Designing a minibinder against a nucleotidyltransferase

A phenylalanine on a helix, with an arginine and an isoleucine one turn away, marks this mostly helical site on a nucleotidyltransferase from an Acidimicrobiales bacterium. All structures and binding outcomes here are computational predictions from a model, not experimental measurements.

Target sequence: MSRIDAQKAQLQKARDFLDRILNSEENEIQRAAAIQAFEVGFELAWKYLKNLVEENGTLVASPKSVFREAAKQGLLESPEVWFDFLIARNNTVHTYIEDLANEVYKFIRISFLDELDKLIRIEI

Starting binder, 66 residues in three helices: REELLEELVDVEAPVFRKYPGIPVDEFREFLEAFLELDDDGGEKERQGKQMLRNFKIVLARHEARQ

A model of the two together, with the target as the first chain:
């Protein structure tokens, strides 16, 4: 199994873990679990995209540069939703604060699984 | 690195076992995949410590409310 195939498999597992958490009873502990699954899933996702971008010859070092270049290469339709996920990821340092956890949780719940599914469907 | 993985599992596996029923071995594998992303000077280890710190705060608050 190639490195990229292994990364896709791990991204699929992260997607499925988050999906199962989101389908469980909602309370502050369930939201904390969802946020952590998002933290891990985001890191797996951008590193997966980084490797795809670099396979096509462009070196990129930061999440923002990865998302921008992935869009240029047609791997993403637009980088904008991933810029928003990056903001949410950076805000998770504060999600021990309940109101901020609720805000990040709502954002994750709206769109993150769908965007992960798009990444998983990318043809290698 | 292994000390952090063990603490993450010890503290958090019971939560993921309950919400949504992830077996400990699957959760450990999930965390290992995350920590293995750490190619450049320990960034994922630092992120993992922050994640653990936040989770402990939420767990302690939840326990106090029971």
């Amino acid at each position: 199994m190639s490195r990229i195939d292994a990364q896709k498999a791990q991204l699929q597992k992260a997607r499925d873990f988050l999906d199962r958490i989101l389908n469980s009873e909602e309370n502050e502990i369930q939201r904390a679990a969802a946020i952590q699954a998002f933290e891990v899933g985001f890191e797996l996702a951008w590193k997966y995209l980084k490797n795809l971008v670099e396979e096509n010859g462009t070196l990129v070092a930061s999440p923002k540069s990865v998302f921008r270049e992935a869009a240029k290469q047609g791997l993403l339709e637009s980088p904008e939703v991933w810029f928003d996920f990056l903001i949410a990821r950076n805000n998770t340092v504060h999600t021990y604060i309940e109101d901020l956890a609720n805000e990040v949780y709502k954002f994750i719940r709206i769109s993150f699984l769908d965007e992960l599914d798009k990444l998983i469907r990318i043809e290698i | 690195r292994e000390e952090l993985l063990e603490e993450l599992v010890d503290v958090e596996a019971p939560v993921f076992r309950k919400y949504p029923g992830i077996p400990v071995d699957e959760f450990r594998e999930f965390l290992e995949a995350f920590l293995e992303l750490d190619d450049d000077g320990g960034e994922k280890e630092r992120q993992g410590k922050q994640m653990l710190r936040n989770f402990k705060i939420v767990l302690a608050r939840h326990e106090a409310r029971q």

Each candidate is a mutation of the reference, meaning the best design so far. The starting binder is the first reference.

1. Q: What does E12→L do in the binder's first helix? A: By the model, the candidate is much less likely to bind. E12 hydrogen-bonds to target Q36, whereas leucine has no polar tip and only grazes it. The lost bond is a plausible cause.

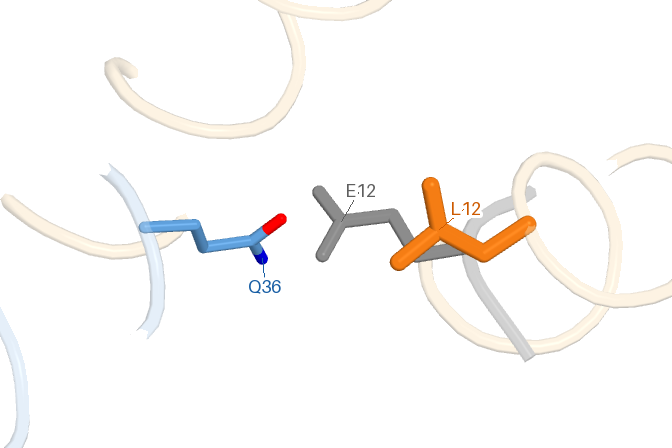
E12→L beside target Q36, with the old side chain gray, the new one orange and target residues blue. The close-ups each come from a single predicted structure, whose polar contacts are dashed; the text follows the consensus of the predictions, so the two can differ.

2. Q: How does E26→R, a charge reversal in helix 2, fare? A: Binding becomes far less likely in the model. E26 forms a salt bridge with target R20, and an arginine here might repel that partner. The candidate cannot be placed reliably on the target, so its contacts are uncertain.

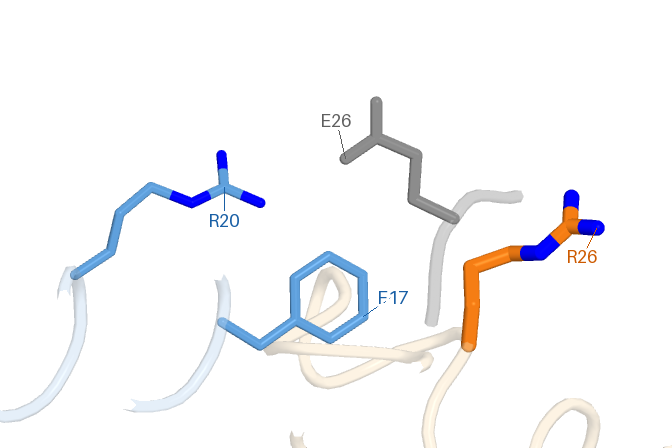
E26→R, overlaid on the earlier design's pose, with target F17 and R20.

3. Q: What follows from F55→G in helix 3? A: The model rates this candidate much less likely to bind. F55 lies against target A32, A33 and Q36, while glycine makes no lasting contact. Glycine probably leaves a gap and may also loosen the helix.

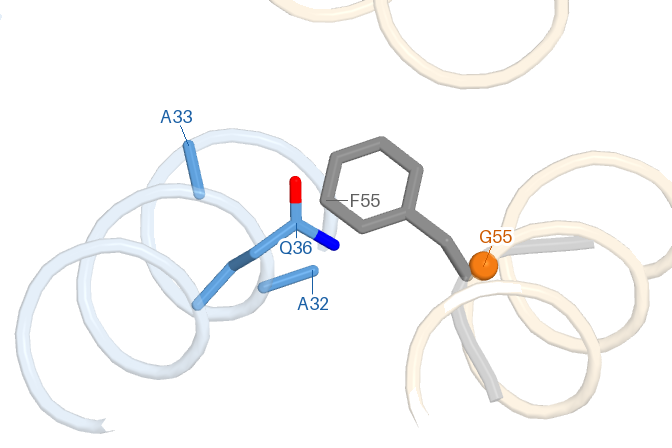
F55→G with target A32, A33 and Q36.

4. Q: What happens with F30→H in helix 2? A: This candidate is more likely to bind, by the model, and becomes the reference. Phenylalanine touches target A14, F17, A37 and V40, and histidine keeps A14 and F17. Nearby, binder P23 settles against target F17 and I21 as binder P20 loses its contacts, and binder F16 shifts from target I21 to I29. The smaller, more polar ring may allow a better fit across this region.

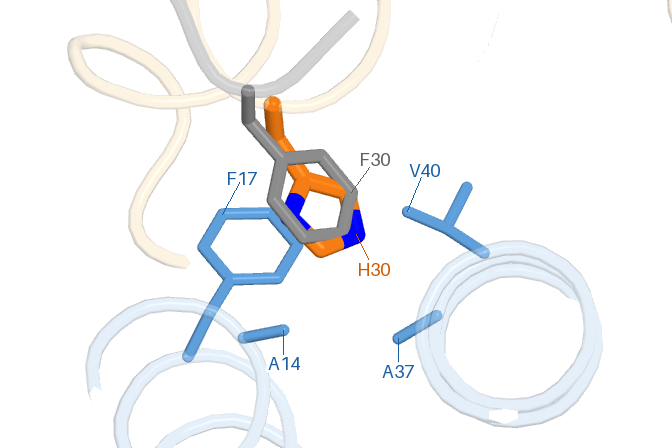
F30→H with target A14, F17, A37 and V40.

5. Q: How does the model respond to A33→Y in helix 2? A: The predicted chance of binding is about the same, and the reference stays. Tyrosine keeps alanine's contact with target Q10 and reaches L44, while binder L37 loses touch with target K47. There seems to be room for a ring, but no net benefit.

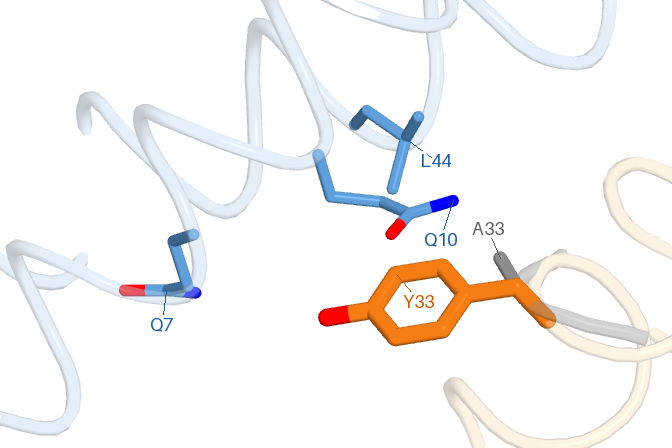
A33→Y with target Q7, Q10 and L44.

6. Q: What comes of E12→A in helix 1? A: The candidate is far less likely to bind, according to the model. Alanine cannot hydrogen-bond to target Q36 and has no stable contact of its own. Since a small nonpolar residue also fares badly, leucine's bulk is unlikely to explain the earlier loss.

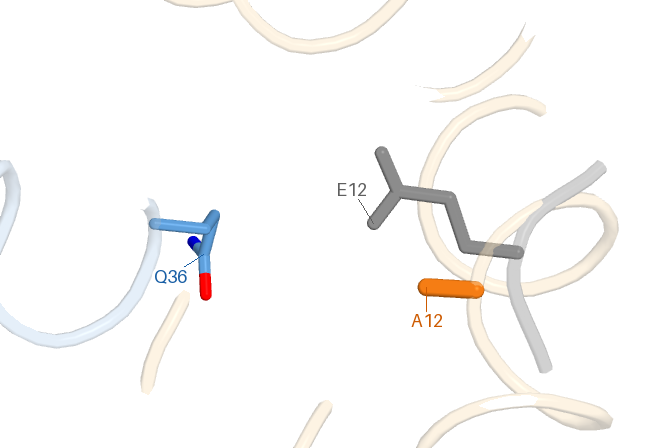
E12→A with target Q36.

7. Q: And E12→S at the same position? A: Again the model finds binding much less likely. Serine can form hydrogen bonds, but it only brushes target Q36, and binder Y19 loses target N27. A polar group on so short a side chain apparently cannot stand in for glutamate.

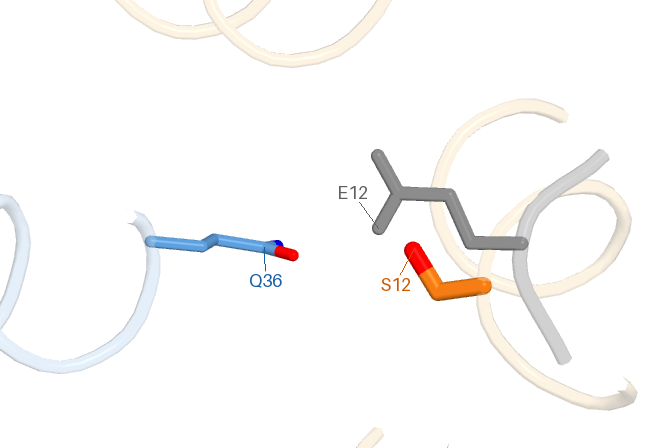
E12→S with target Q36.

8. Q: What is the effect of F16→Q in helix 1? A: By the model, this candidate is less likely to bind. F16 rests against target I29 and A33, but glutamine finds no consistent partner. Binder E12, V15 and Y19 also lose their contacts with target Q36, I29 and N27, respectively, suggesting that the nonpolar ring helps seat this whole stretch.

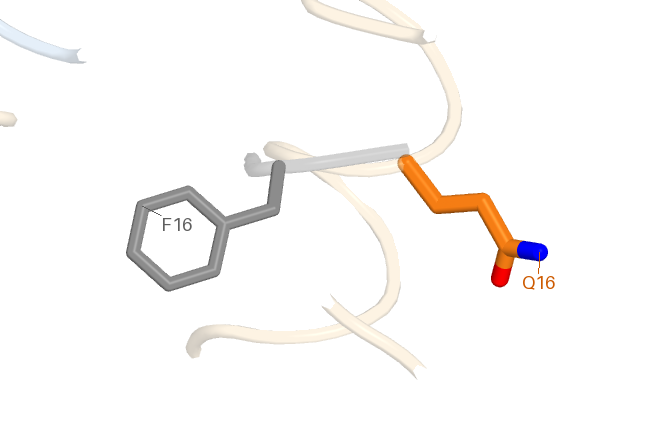
F16→Q, with the old binder overlaid on the new pose and no target residue near enough to draw.

9. Q: Where does H30→Y in helix 2 lead? A: It leaves the design far less likely to bind in the model. Tyrosine retains target A14 and F17, adds V40 and hydrogen-bonds to the backbone of A37. However, binder F16 and P20 return toward their starting contacts, and binder P23 leaves target F17. The larger ring may undo the fit that histidine allows, despite the added bond.

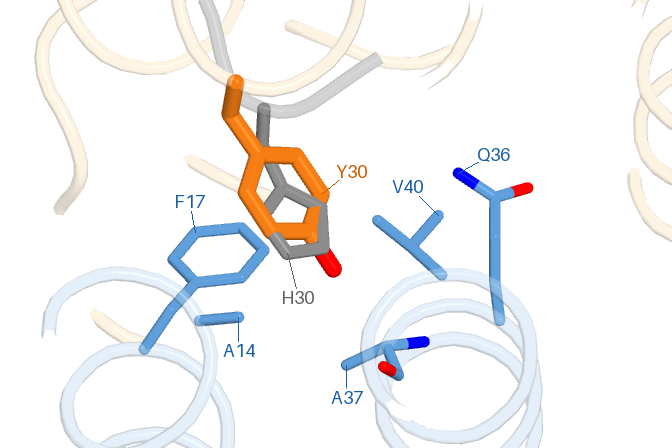
H30→Y with target A14, F17, Q36, A37 and V40.

10. Q: How does F16→P in helix 1 turn out? A: The modelled likelihood of binding falls sharply. Like glutamine, proline gives up target I29 and A33, and the same contacts of binder E12, V15 and Y19 disappear. Proline also tends to disrupt helices, which could explain the larger drop.

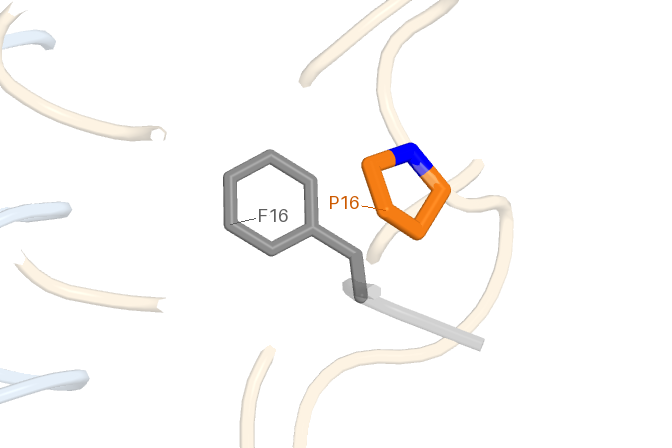
F16→P, with the old binder overlaid on the new pose and no target residue near enough to draw.

11. Q: What does F55→T bring to helix 3? A: The model judges the candidate less likely to bind. In the current reference F55 only skims target A32, whereas threonine hydrogen-bonds to Q36. Yet binder V15 loses target I29, and binder Q47 loses its bond to target R89. Together with the glycine result, this suggests that the ring's bulk supports the binder's shape or placement.

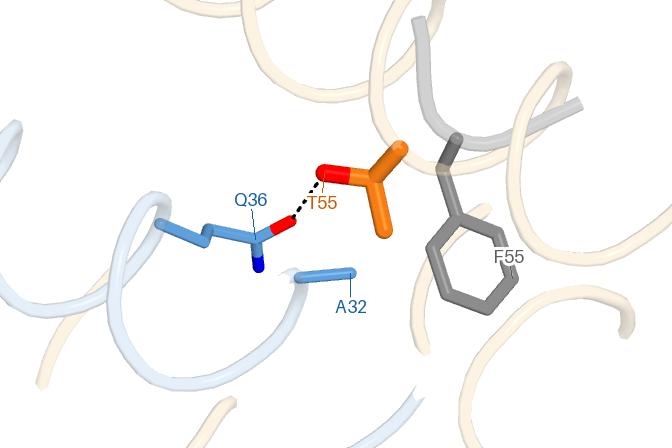
F55→T with target A32 and Q36.

12. Q: What about N54→W, also in helix 3? A: Binding is less likely, by the model. Asparagine hydrogen-bonds to the backbone of target T92. Tryptophan instead touches target A32, I35, T95 and Y96 and bonds to T95, while binder Q50 loses target V93. The broader contact apparently does not make up for what it displaces.

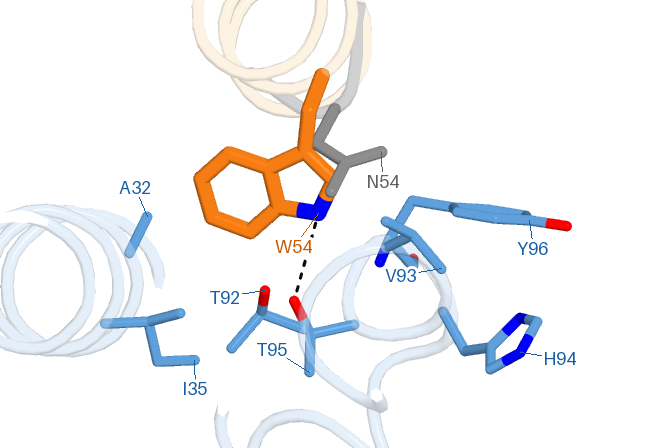
N54→W with target A32, I35, T92, V93, H94, T95 and Y96.

13. Q: What changes with L37→E in helix 2? A: This mutation makes the design less likely to bind in the model. Leucine nestles against target E43, L44 and K47, and glutamate holds none of them. It forms no salt bridge with the lysine, and the target's own glutamate may repel it.

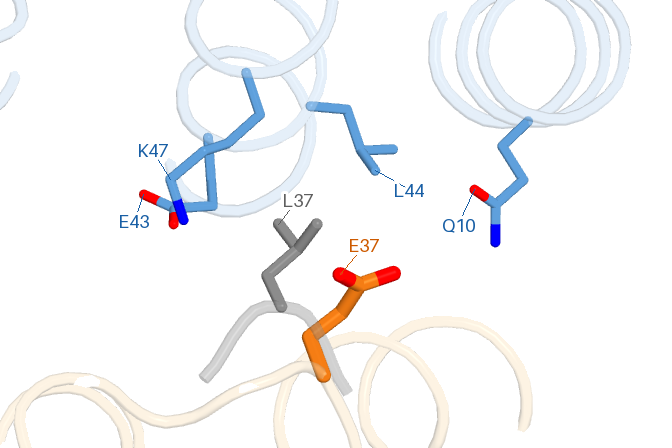
L37→E with target Q10, E43, L44 and K47.

14. Q: How does V15→K in helix 1 compare? A: The candidate is predicted to be much less likely to bind. Valine meets target I29, whereas lysine makes no persistent contact, and binder E12 loses its bond to target Q36. A long, charged side chain seems poorly suited to this nonpolar spot.

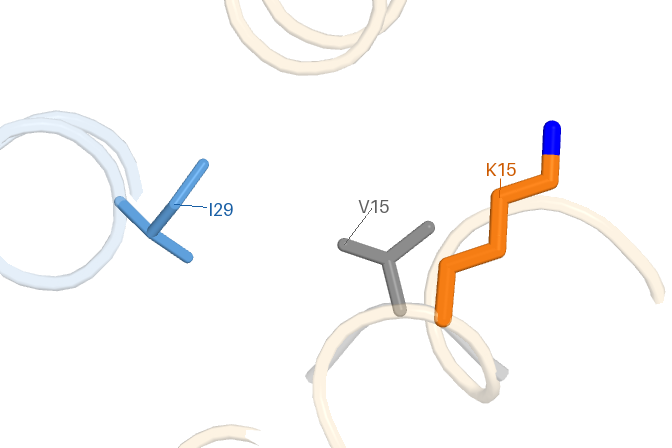
V15→K with target I29.

15. Q: What results from E26→A in helix 2? A: The model finds the candidate about as likely to bind as the reference, which is kept. Glutamate touches target F17 and pairs with R20, while alanine only grazes F17. The salt bridge thus looks dispensable, and arginine's earlier penalty more probably comes from its charge or size.

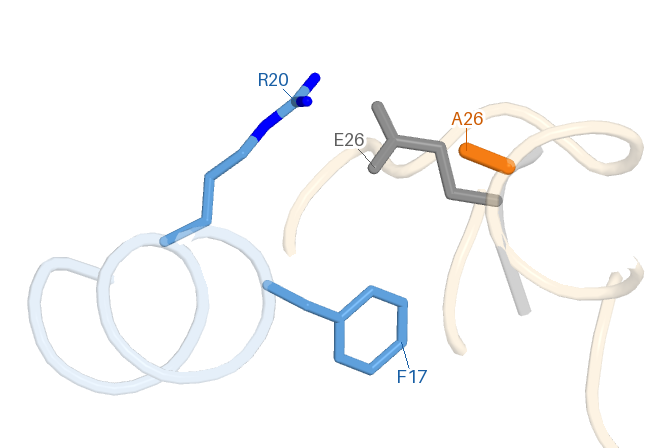
E26→A with target F17 and R20.

16. Q: What does the model make of E12→D in helix 1? A: It rates binding far less likely. Aspartate keeps both the charge and the hydrogen bond to target Q36, but binder F16 moves off target I29, and binder P23 leaves target F17 and I21. The shorter side chain may pull the binder out of position. The substitutions here together suggest that glutamate's reach matters along with its polar tip.

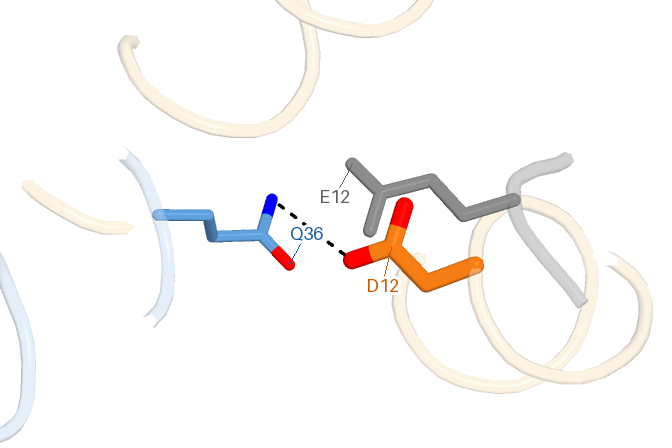
E12→D with target Q36.

17. Q: What happens with Q47→R in helix 3? A: The candidate is more likely to bind, by the model, and becomes the reference. Glutamine hydrogen-bonds to target R89. Arginine lies alongside R89 and forms a salt bridge with target E43, while binder H30 gains target A37. The new bridge plausibly outweighs having like charges close together, both at R89 and between binder E43 and target E43.

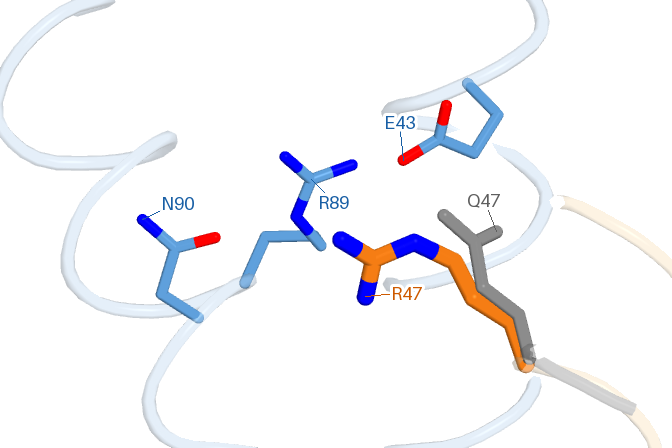
Q47→R with target E43, R89 and N90.

The best design overall carries F30→H/Q47→R. The model is confident in its interface and rates it far more likely to bind than the starting binder.

Final sequence: REELLEELVDVEAPVFRKYPGIPVDEFREHLEAFLELDDDGGEKERRGKQMLRNFKIVLARHEARQ

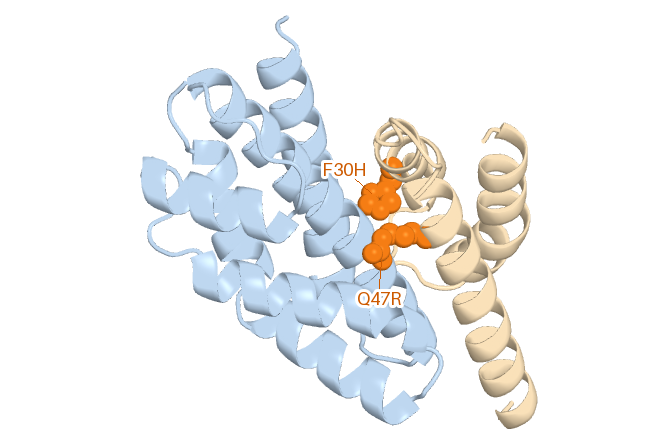
The final complex, with the target pale blue, the binder pale orange and side chains that differ from the start as orange spheres.

What does this target want from a binder? In helix 1, the predictions favor glutamate at position 12, reaching target Q36, with nonpolar V15 and F16 against target I29 and A33. In helix 2, they favor histidine at 30, beside target F17, A37 and V40, and leucine at 37, against target E43, L44 and K47. In helix 3, they favor arginine at 47 to pair with target E43, compact asparagine at 54 to bond with the backbone of target T92, and phenylalanine at 55 despite its scant direct contact.

Binder position 26 tolerates alanine, and 33 tolerates tyrosine. The predictions argue against shortening E12, putting charge at 15 or 37, removing the rings at 16 and 55, or placing arginine at 26, tyrosine at 30 or tryptophan at 54. Overall, they favor side chains that fit without unsettling their neighbours over ones that simply add contacts.